The binder covers a patch of large ribosomal subunit protein uL23 made up of a short helix, the loop leading into it and the C-terminal tail. The patch offers hydrophobic side chains, exposed backbone groups and several glutamates.

Target sequence: MKDPRDIIKRPIITENTMNLIGQKKYTFEVDVKANKTEVKDAVEKIFGVKVEKVNIMNYKGKFKRVGRYSGYTNRRKKAIVTLTPDSKEIELFEV

Starting binder, an 86-residue helical miniprotein: SIFEELAREMMEALVRNRGDSEELLRVVRRLDERLDRDPSAPTLDKLRFKIQMLRGVLRRMSPDDPYAREVEREIRRLRREMAALQ

Predicted complex (target, then binder):
């Protein structure tokens, strides 16, 4: 079983994501190989909360060329985690 | 953005000042002032962020920390302020 902290990398804290907290939605950078179920289980284990749903966003990063090699760098996966109405809030600075 | 900057600084402070509640509270005061001076961030989001910083500090305090009750009181005050805006 993967360590939940290998799945949830860090909270993403911006003006937009702070606004989403009012809707019980929290945004995290997650392991690029993680699926919705792994993210839900990890968030529930780390923060002791109840997750209603997870929305995944995949980011390809930027295309770069180095000599004869080319590809996308800085691939990232983000997840918006929606808590159930009766869940306690997530403590962003817990870790 | 202001939240990105402050979040990074707060996380660094929590690591650097482990066990030093006075220094952590001084950091929170400085970050509060910077947040309050930012004209673009919504008030509710500012209050949520302030509460999050204080909870981070409180979580790292010993049960008998002399500042713990004051931090808890401030969190309750901020929550009341949020409720009044909604």

All structures here are computed, and each replacement's effect is inferred from those predictions rather than measured.

At the start, the binder's first helix lies against target Ile13, Thr14, Glu15, Met18 and Phe93. Its third helix runs from the target helix to the tail, and its fourth reaches target Glu89. Each trial modifies the best design so far.

Introducing D45N into the binder raises its predicted affinity for the target. Binder Asp45, in the third helix, rests against target Met18 and Asn19. Asn45 keeps the Met18 contact and forms a hydrogen bond to Asn19. An amide of nearly the same size can donate as well as accept hydrogen bonds, and it probably sits more comfortably beside methionine than a charge does. D45N is carried forward.

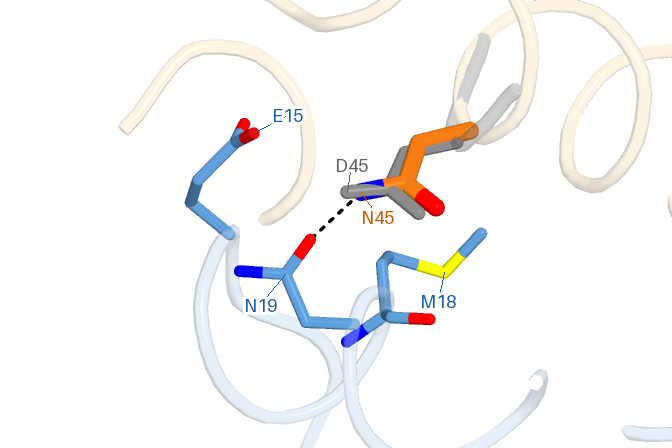
D45N, with the old side chain in gray, the new one in orange, and target Glu15, Met18 and Asn19 in blue. These views use one predicted model apiece and draw its polar contacts as dashes; the text follows the consensus of the predictions, so the two can differ.

Carrying F3M, the binder forms a modelled interaction that is weaker than that of the best design so far. Binder Phe3, early in the first helix, spans target Thr14, Glu15 and Met18, whereas Met3 reaches only Thr14. A flexible chain seems a poor substitute for the broad ring. Farther off, binder Arg60 loses its hydrogen bond to the target's Val95 backbone.

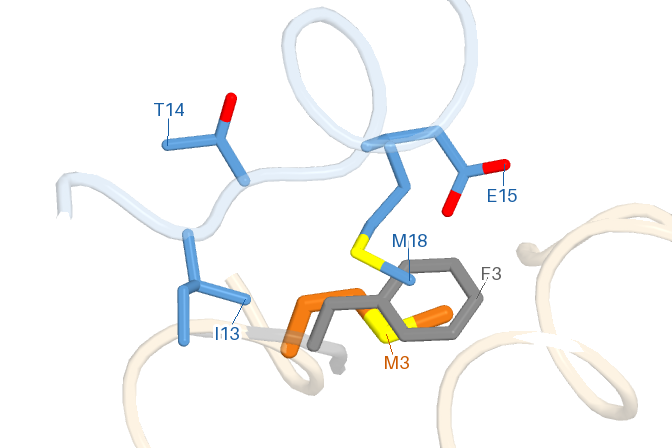
F3M beside target Ile13, Thr14, Glu15 and Met18.

Here's my read on F3N: probably a large loss in predicted affinity. The variant cannot be placed reliably on the target, so there are no new contacts to interpret. Presumably a small polar amide cannot cover the surface that the ring does.

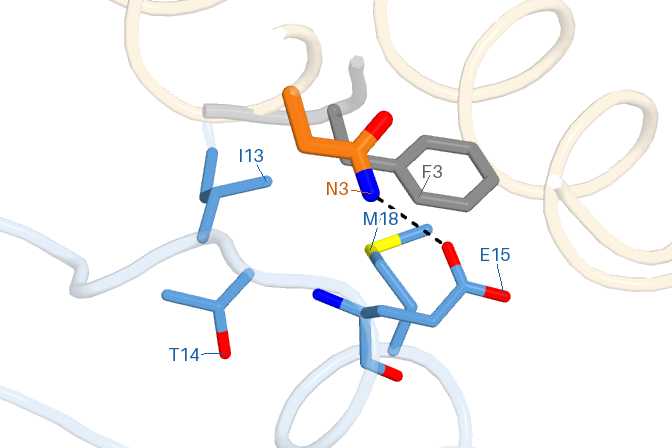
F3N with target Ile13, Thr14, Glu15 and Met18.

Introducing M10S+M53L lowers the binder's computed affinity. Binder position 10, in the first helix, contacts target Phe93 as either methionine or serine, while position 53, in the third, only grazes it in both versions. Binder Glu4 gains a contact with target Thr14, and the Arg60 bond to target Val95 is lost. Serine may shelter the Phe93 ring less well, but the contacts don't settle this, and neither replacement is tested alone.

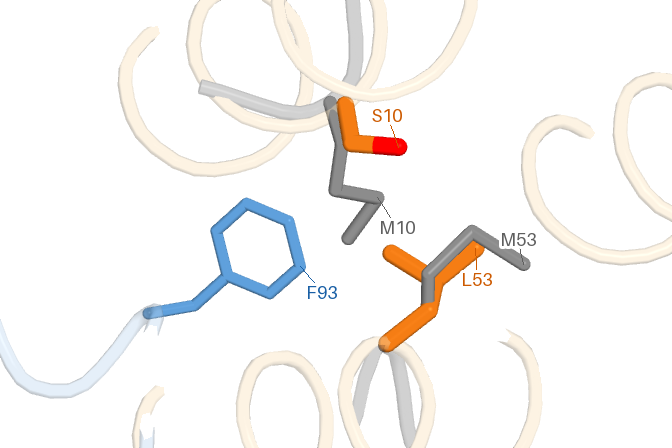
M10S+M53L around target Phe93.

With R48Q, the binder is expected to hold the target more weakly than the best design so far does. Binder Arg48, in the third helix, lies against target Ile21. Gln48 keeps that contact and adds Met18, though the distant bond to target Val95 again disappears. Local packing doesn't explain the result; giving up a positive charge near an acidic surface might.

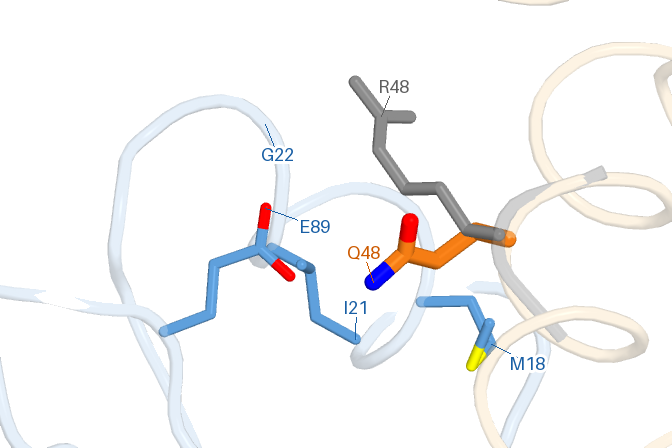
R48Q among target Met18, Ile21, Gly22 and Glu89.

My read on N45Q is a large drop in predicted affinity. Binder Gln45 still touches target Met18 and hydrogen-bonds to Asn19. Elsewhere, binder Glu4 picks up target Thr14 and Arg60 lets go of target Val95, which hardly accounts for so big a change. I suspect the extra methylene makes the amide harder to fit.

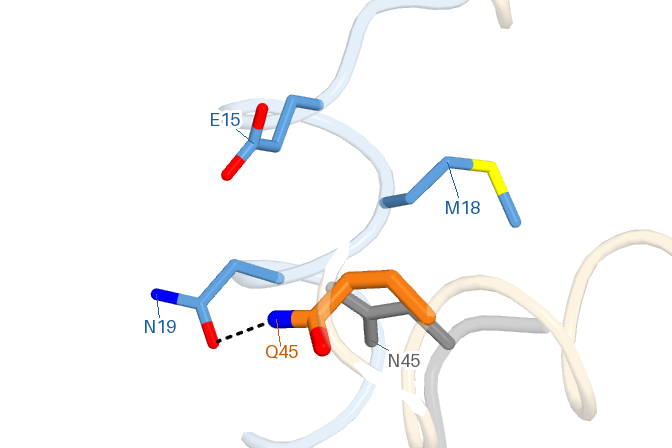
N45Q next to target Glu15, Met18 and Asn19.

Introducing N45E+R55E sharply lowers the predicted affinity. Binder Glu45 touches target Met18 and Asn19 but lacks the hydrogen bond to Asn19. Farther along the third helix, Arg55 forms a salt bridge with target Glu91, whereas Glu55 puts a negative charge near both Glu89 and Glu91. Either replacement could plausibly hurt, and new contacts from binder Arg48 to target Met18 don't compensate.

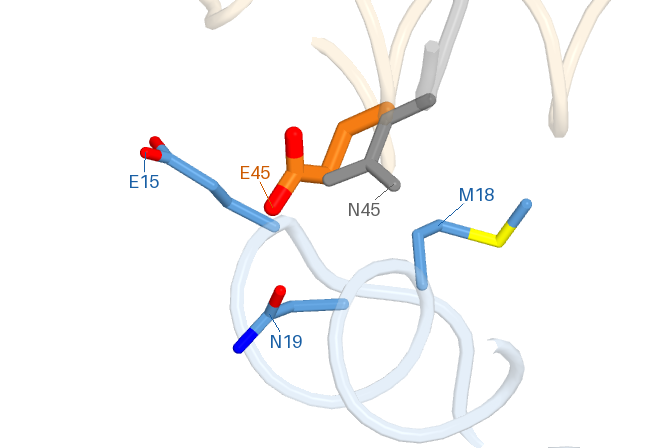
The N45E replacement with target Glu15, Met18 and Asn19.

Carrying F49L+Q52M, the binder makes a weaker computed interaction than the best design so far. In the middle of the third helix, binder Phe49 bridges target Ile13, Met18 and Phe93, while Leu49 retains only Phe93. Binder Gln52 hydrogen-bonds to the backbone of target Ile90 and Leu92. Met52 lies against target Met18, Leu92 and Phe93 but cannot replace those bonds. The cost could come from either position or both.

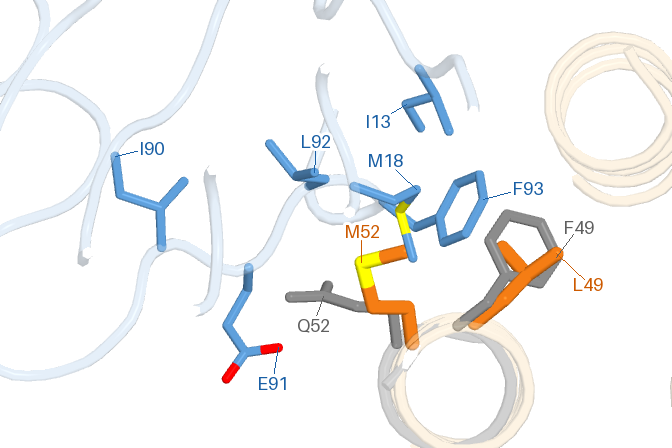
F49L+Q52M with target Ile13, Met18 and Ile90 through Phe93.

Here's my read on S1K+E4V: probably a steep loss in modelled affinity. In the best design so far, binder Ser1 only brushes target Thr14 and Glu15, and binder Glu4 shares a backbone-to-backbone hydrogen bond with target Ile13. The variant has no dependable bound arrangement, so I can't trace the loss to a contact or to one replacement.

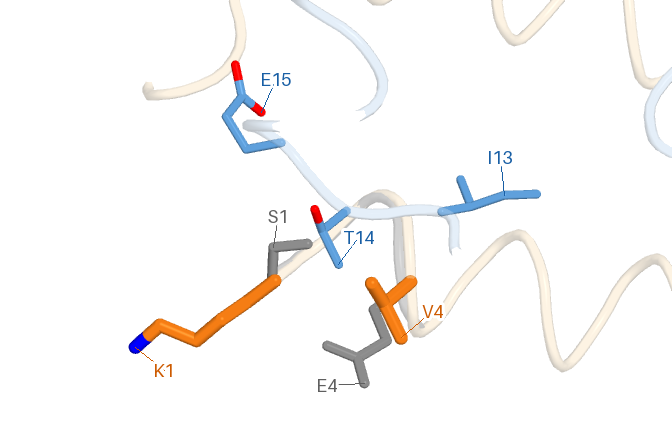
S1K+E4V laid onto the earlier design's pose, near target Ile13, Thr14 and Glu15.

Introducing S1D raises the binder's expected affinity. Where serine makes little contact, binder Asp1 settles against target Thr14 and hydrogen-bonds to the backbone of Glu15. Backbone NH groups at the start of a helix are good partners for a carboxylate, which may outweigh the repulsion from Glu15's own side chain. S1D is carried forward with D45N.

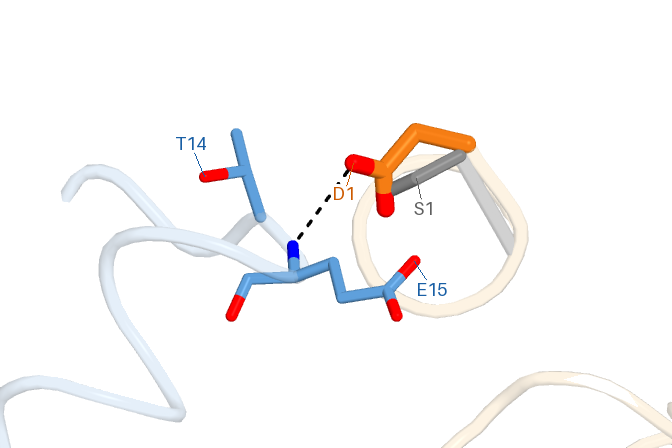
S1D beside target Thr14 and Glu15.

Carrying F49V, the binder forms a predicted interaction far weaker than that of the best design so far. Binder Val49 touches target Met18 but loses Ile13 and Phe93. Binder Met53 now contacts that target ring, without making up the difference. Valine is hydrophobic but apparently too short to connect these three target residues.

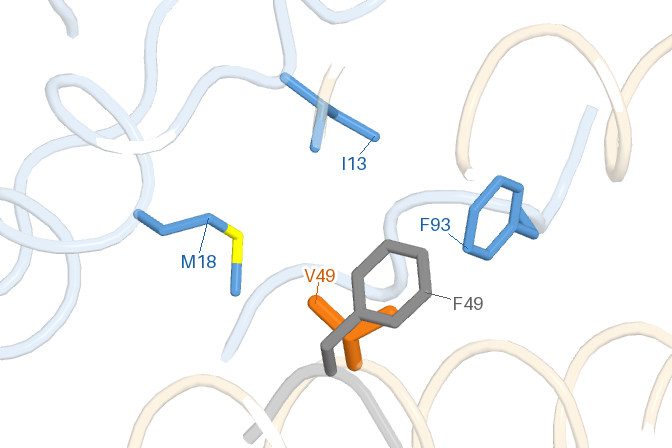
F49V among target Ile13, Met18 and Phe93.

I read F49K+R60M as a probable large loss in computed affinity. No trustworthy placement emerges for this variant. Lysine would bring a charge into the hydrophobic site of binder Phe49, and methionine could not reproduce the hydrogen bond from binder Arg60 to the target's Phe93 backbone. Both explanations are inferences from the old contacts.

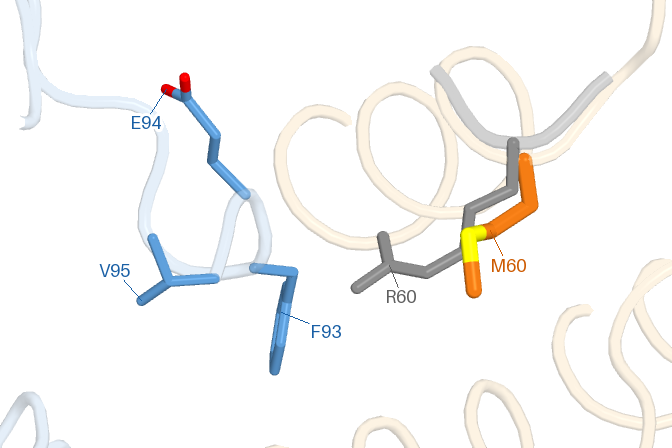
R60M laid onto the earlier design's pose, with target Phe93, Glu94 and Val95.

Introducing F3N, this time with Asp1 present, greatly lowers the predicted affinity. Binder Asn3 touches target Ile13 and Thr14 but gives up the ring's contacts with Glu15 and Met18. Binder Glu4 also leans onto target Thr14. The aspartate at the N-terminus evidently doesn't remove the need for a large nonpolar group at position 3.

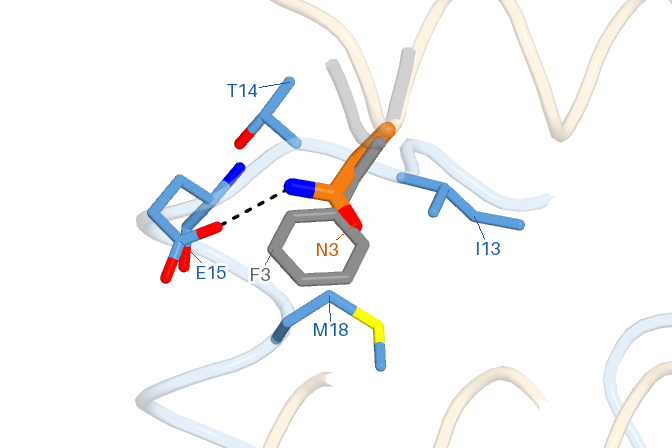
F3N near target Ile13, Thr14, Glu15 and Met18.

Carrying M11I, the binder forms a modelled interaction that roughly matches that of the best design so far. Either side chain at this first-helix position rests on target Phe93, suggesting that the contact tolerates different hydrophobic shapes. With no clear gain, Met11 stays.

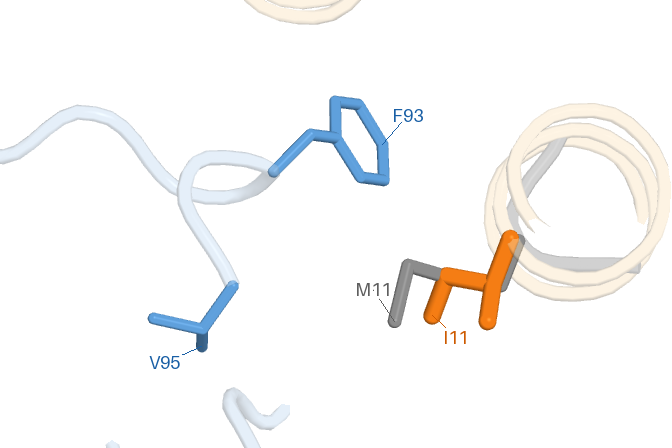
M11I with target Phe93 and Val95.

Here's my read on Q52R: probably a major loss in predicted affinity. Binder Arg52 gains a hydrogen bond to target Tyr26 and a salt bridge with Glu89, and keeps the Ile90 backbone bond and the Phe93 contact. However, it loses the Leu92 backbone bond and the packing against Glu91 and Leu92. Glutamine's compact, two-point hold on the tail seems to be worth more than the new interactions.

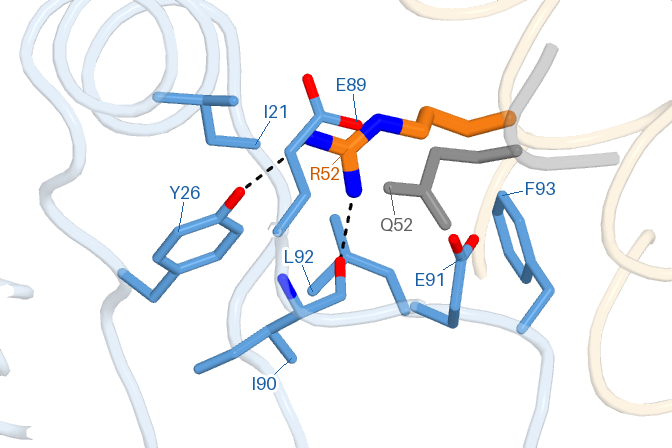
Q52R among target Ile21, Tyr26 and Glu89 through Phe93.

Introducing P42K+R59N raises the binder's computed affinity. Binder Pro42, in the loop before the third helix, scarcely meets the target, while Lys42 makes a backbone hydrogen bond to target Glu15 and also bonds to Asn19. Near the other end of that helix, Asn59 exchanges arginine's salt bridges with target Glu91 and Glu94 for hydrogen bonds to the same pair. The added loop contacts are a tempting explanation, but the trial doesn't separate the two replacements. Both are carried forward.

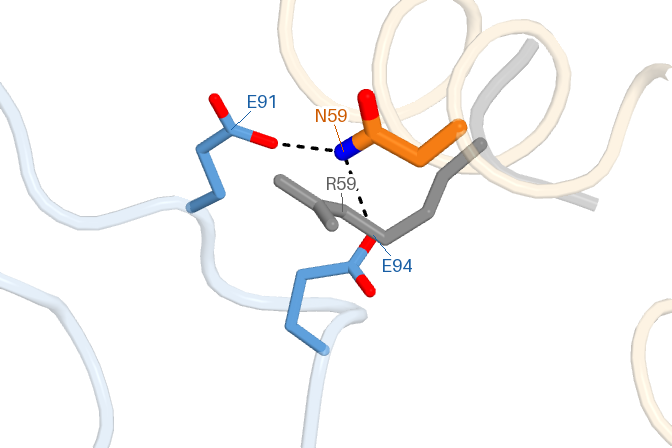
R59N facing target Glu91 and Glu94.

With F3L+K42E, the predicted interaction is weaker than that of the best design so far. Binder Leu3 touches the same three target residues as phenylalanine, though with a smaller surface. Binder Glu42 keeps the backbone bond to target Glu15, but loses the Asn19 bond and brings its charge close to Glu15's. Repulsion, thinner packing or both may outweigh the new bonds that binder Asn45 and Arg48 make to the target backbone.

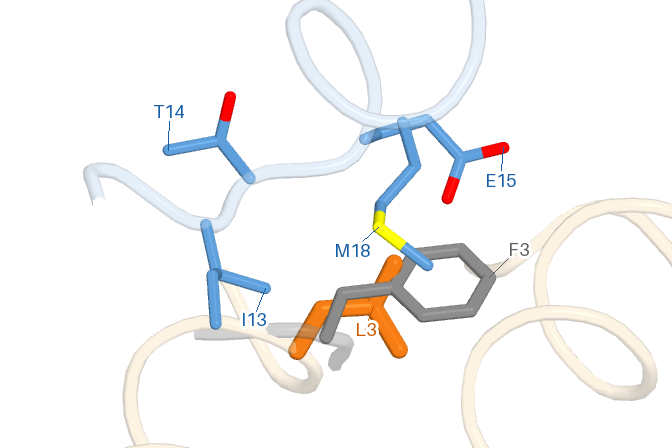
F3L against target Ile13, Thr14, Glu15 and Met18.

My read on N45E+R79T is a large fall in expected affinity. Binder Glu45 stays against target Met18 and Asn19 without the hydrogen bond. In the fourth helix, Thr79 makes no lasting contact where Arg79 pairs with target Glu89, and the salt bridge from binder Arg55 to target Glu91 goes too. With several polar links lost together, I can't assign the effect to one replacement.

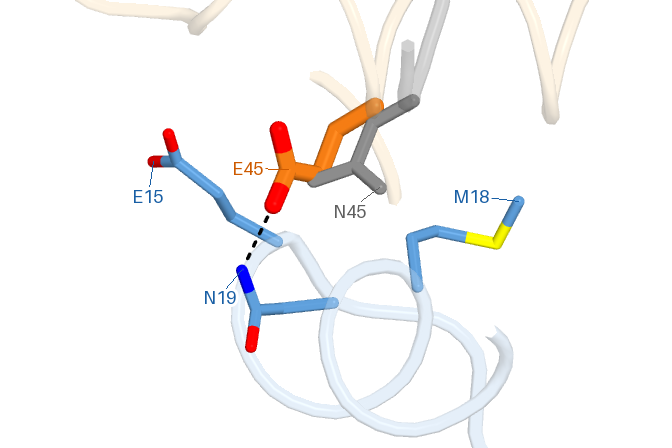
N45E alongside target Glu15, Met18 and Asn19.

The best design overall carries S1D+P42K+D45N+R59N. It is predicted to bind far better than the starting design, and its interface is modelled with confidence.

Final sequence: DIFEELAREMMEALVRNRGDSEELLRVVRRLDERLDRDPSAKTLNKLRFKIQMLRGVLNRMSPDDPYAREVEREIRRLRREMAALQ

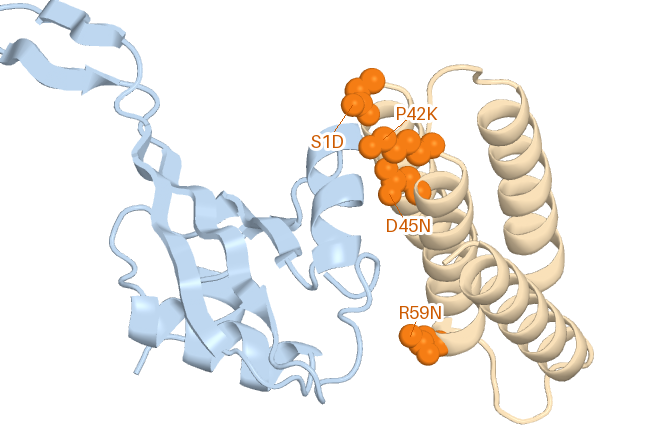
The whole final complex, with the target in pale blue, the binder in pale orange and the side chains that differ from the start as orange spheres.

Against this target, the predictions favor a hydrophobic center built on two binder rings: Phe3 over target Thr14, Glu15 and Met18, and Phe49 between target Ile13, Met18 and Phe93. Binder Ala7, Met10, Met11 and Leu14 complete the nonpolar surroundings of target Phe93, with isoleucine about as good at position 11.

Around that center, they favor polar side chains of a particular reach. On the binder, that means Asp1 for the target's Glu15 backbone, Asn45 for target Asn19, and Gln52 for the backbone of target Ile90 and Leu92. Binder Lys42 and Asn59 are favored as a pair, and arginine is preferred to glutamine at 48. The best design also keeps Arg55, Arg60 and Arg79 facing the acidic tail, although none of these is tested alone.

The predictions argue against small or polar side chains in place of either ring, longer ones at binder positions 45 and 52, and probably acids at 42, 45 and 55. The one added negative charge they reward, Asp1, has a backbone hydrogen bond to make.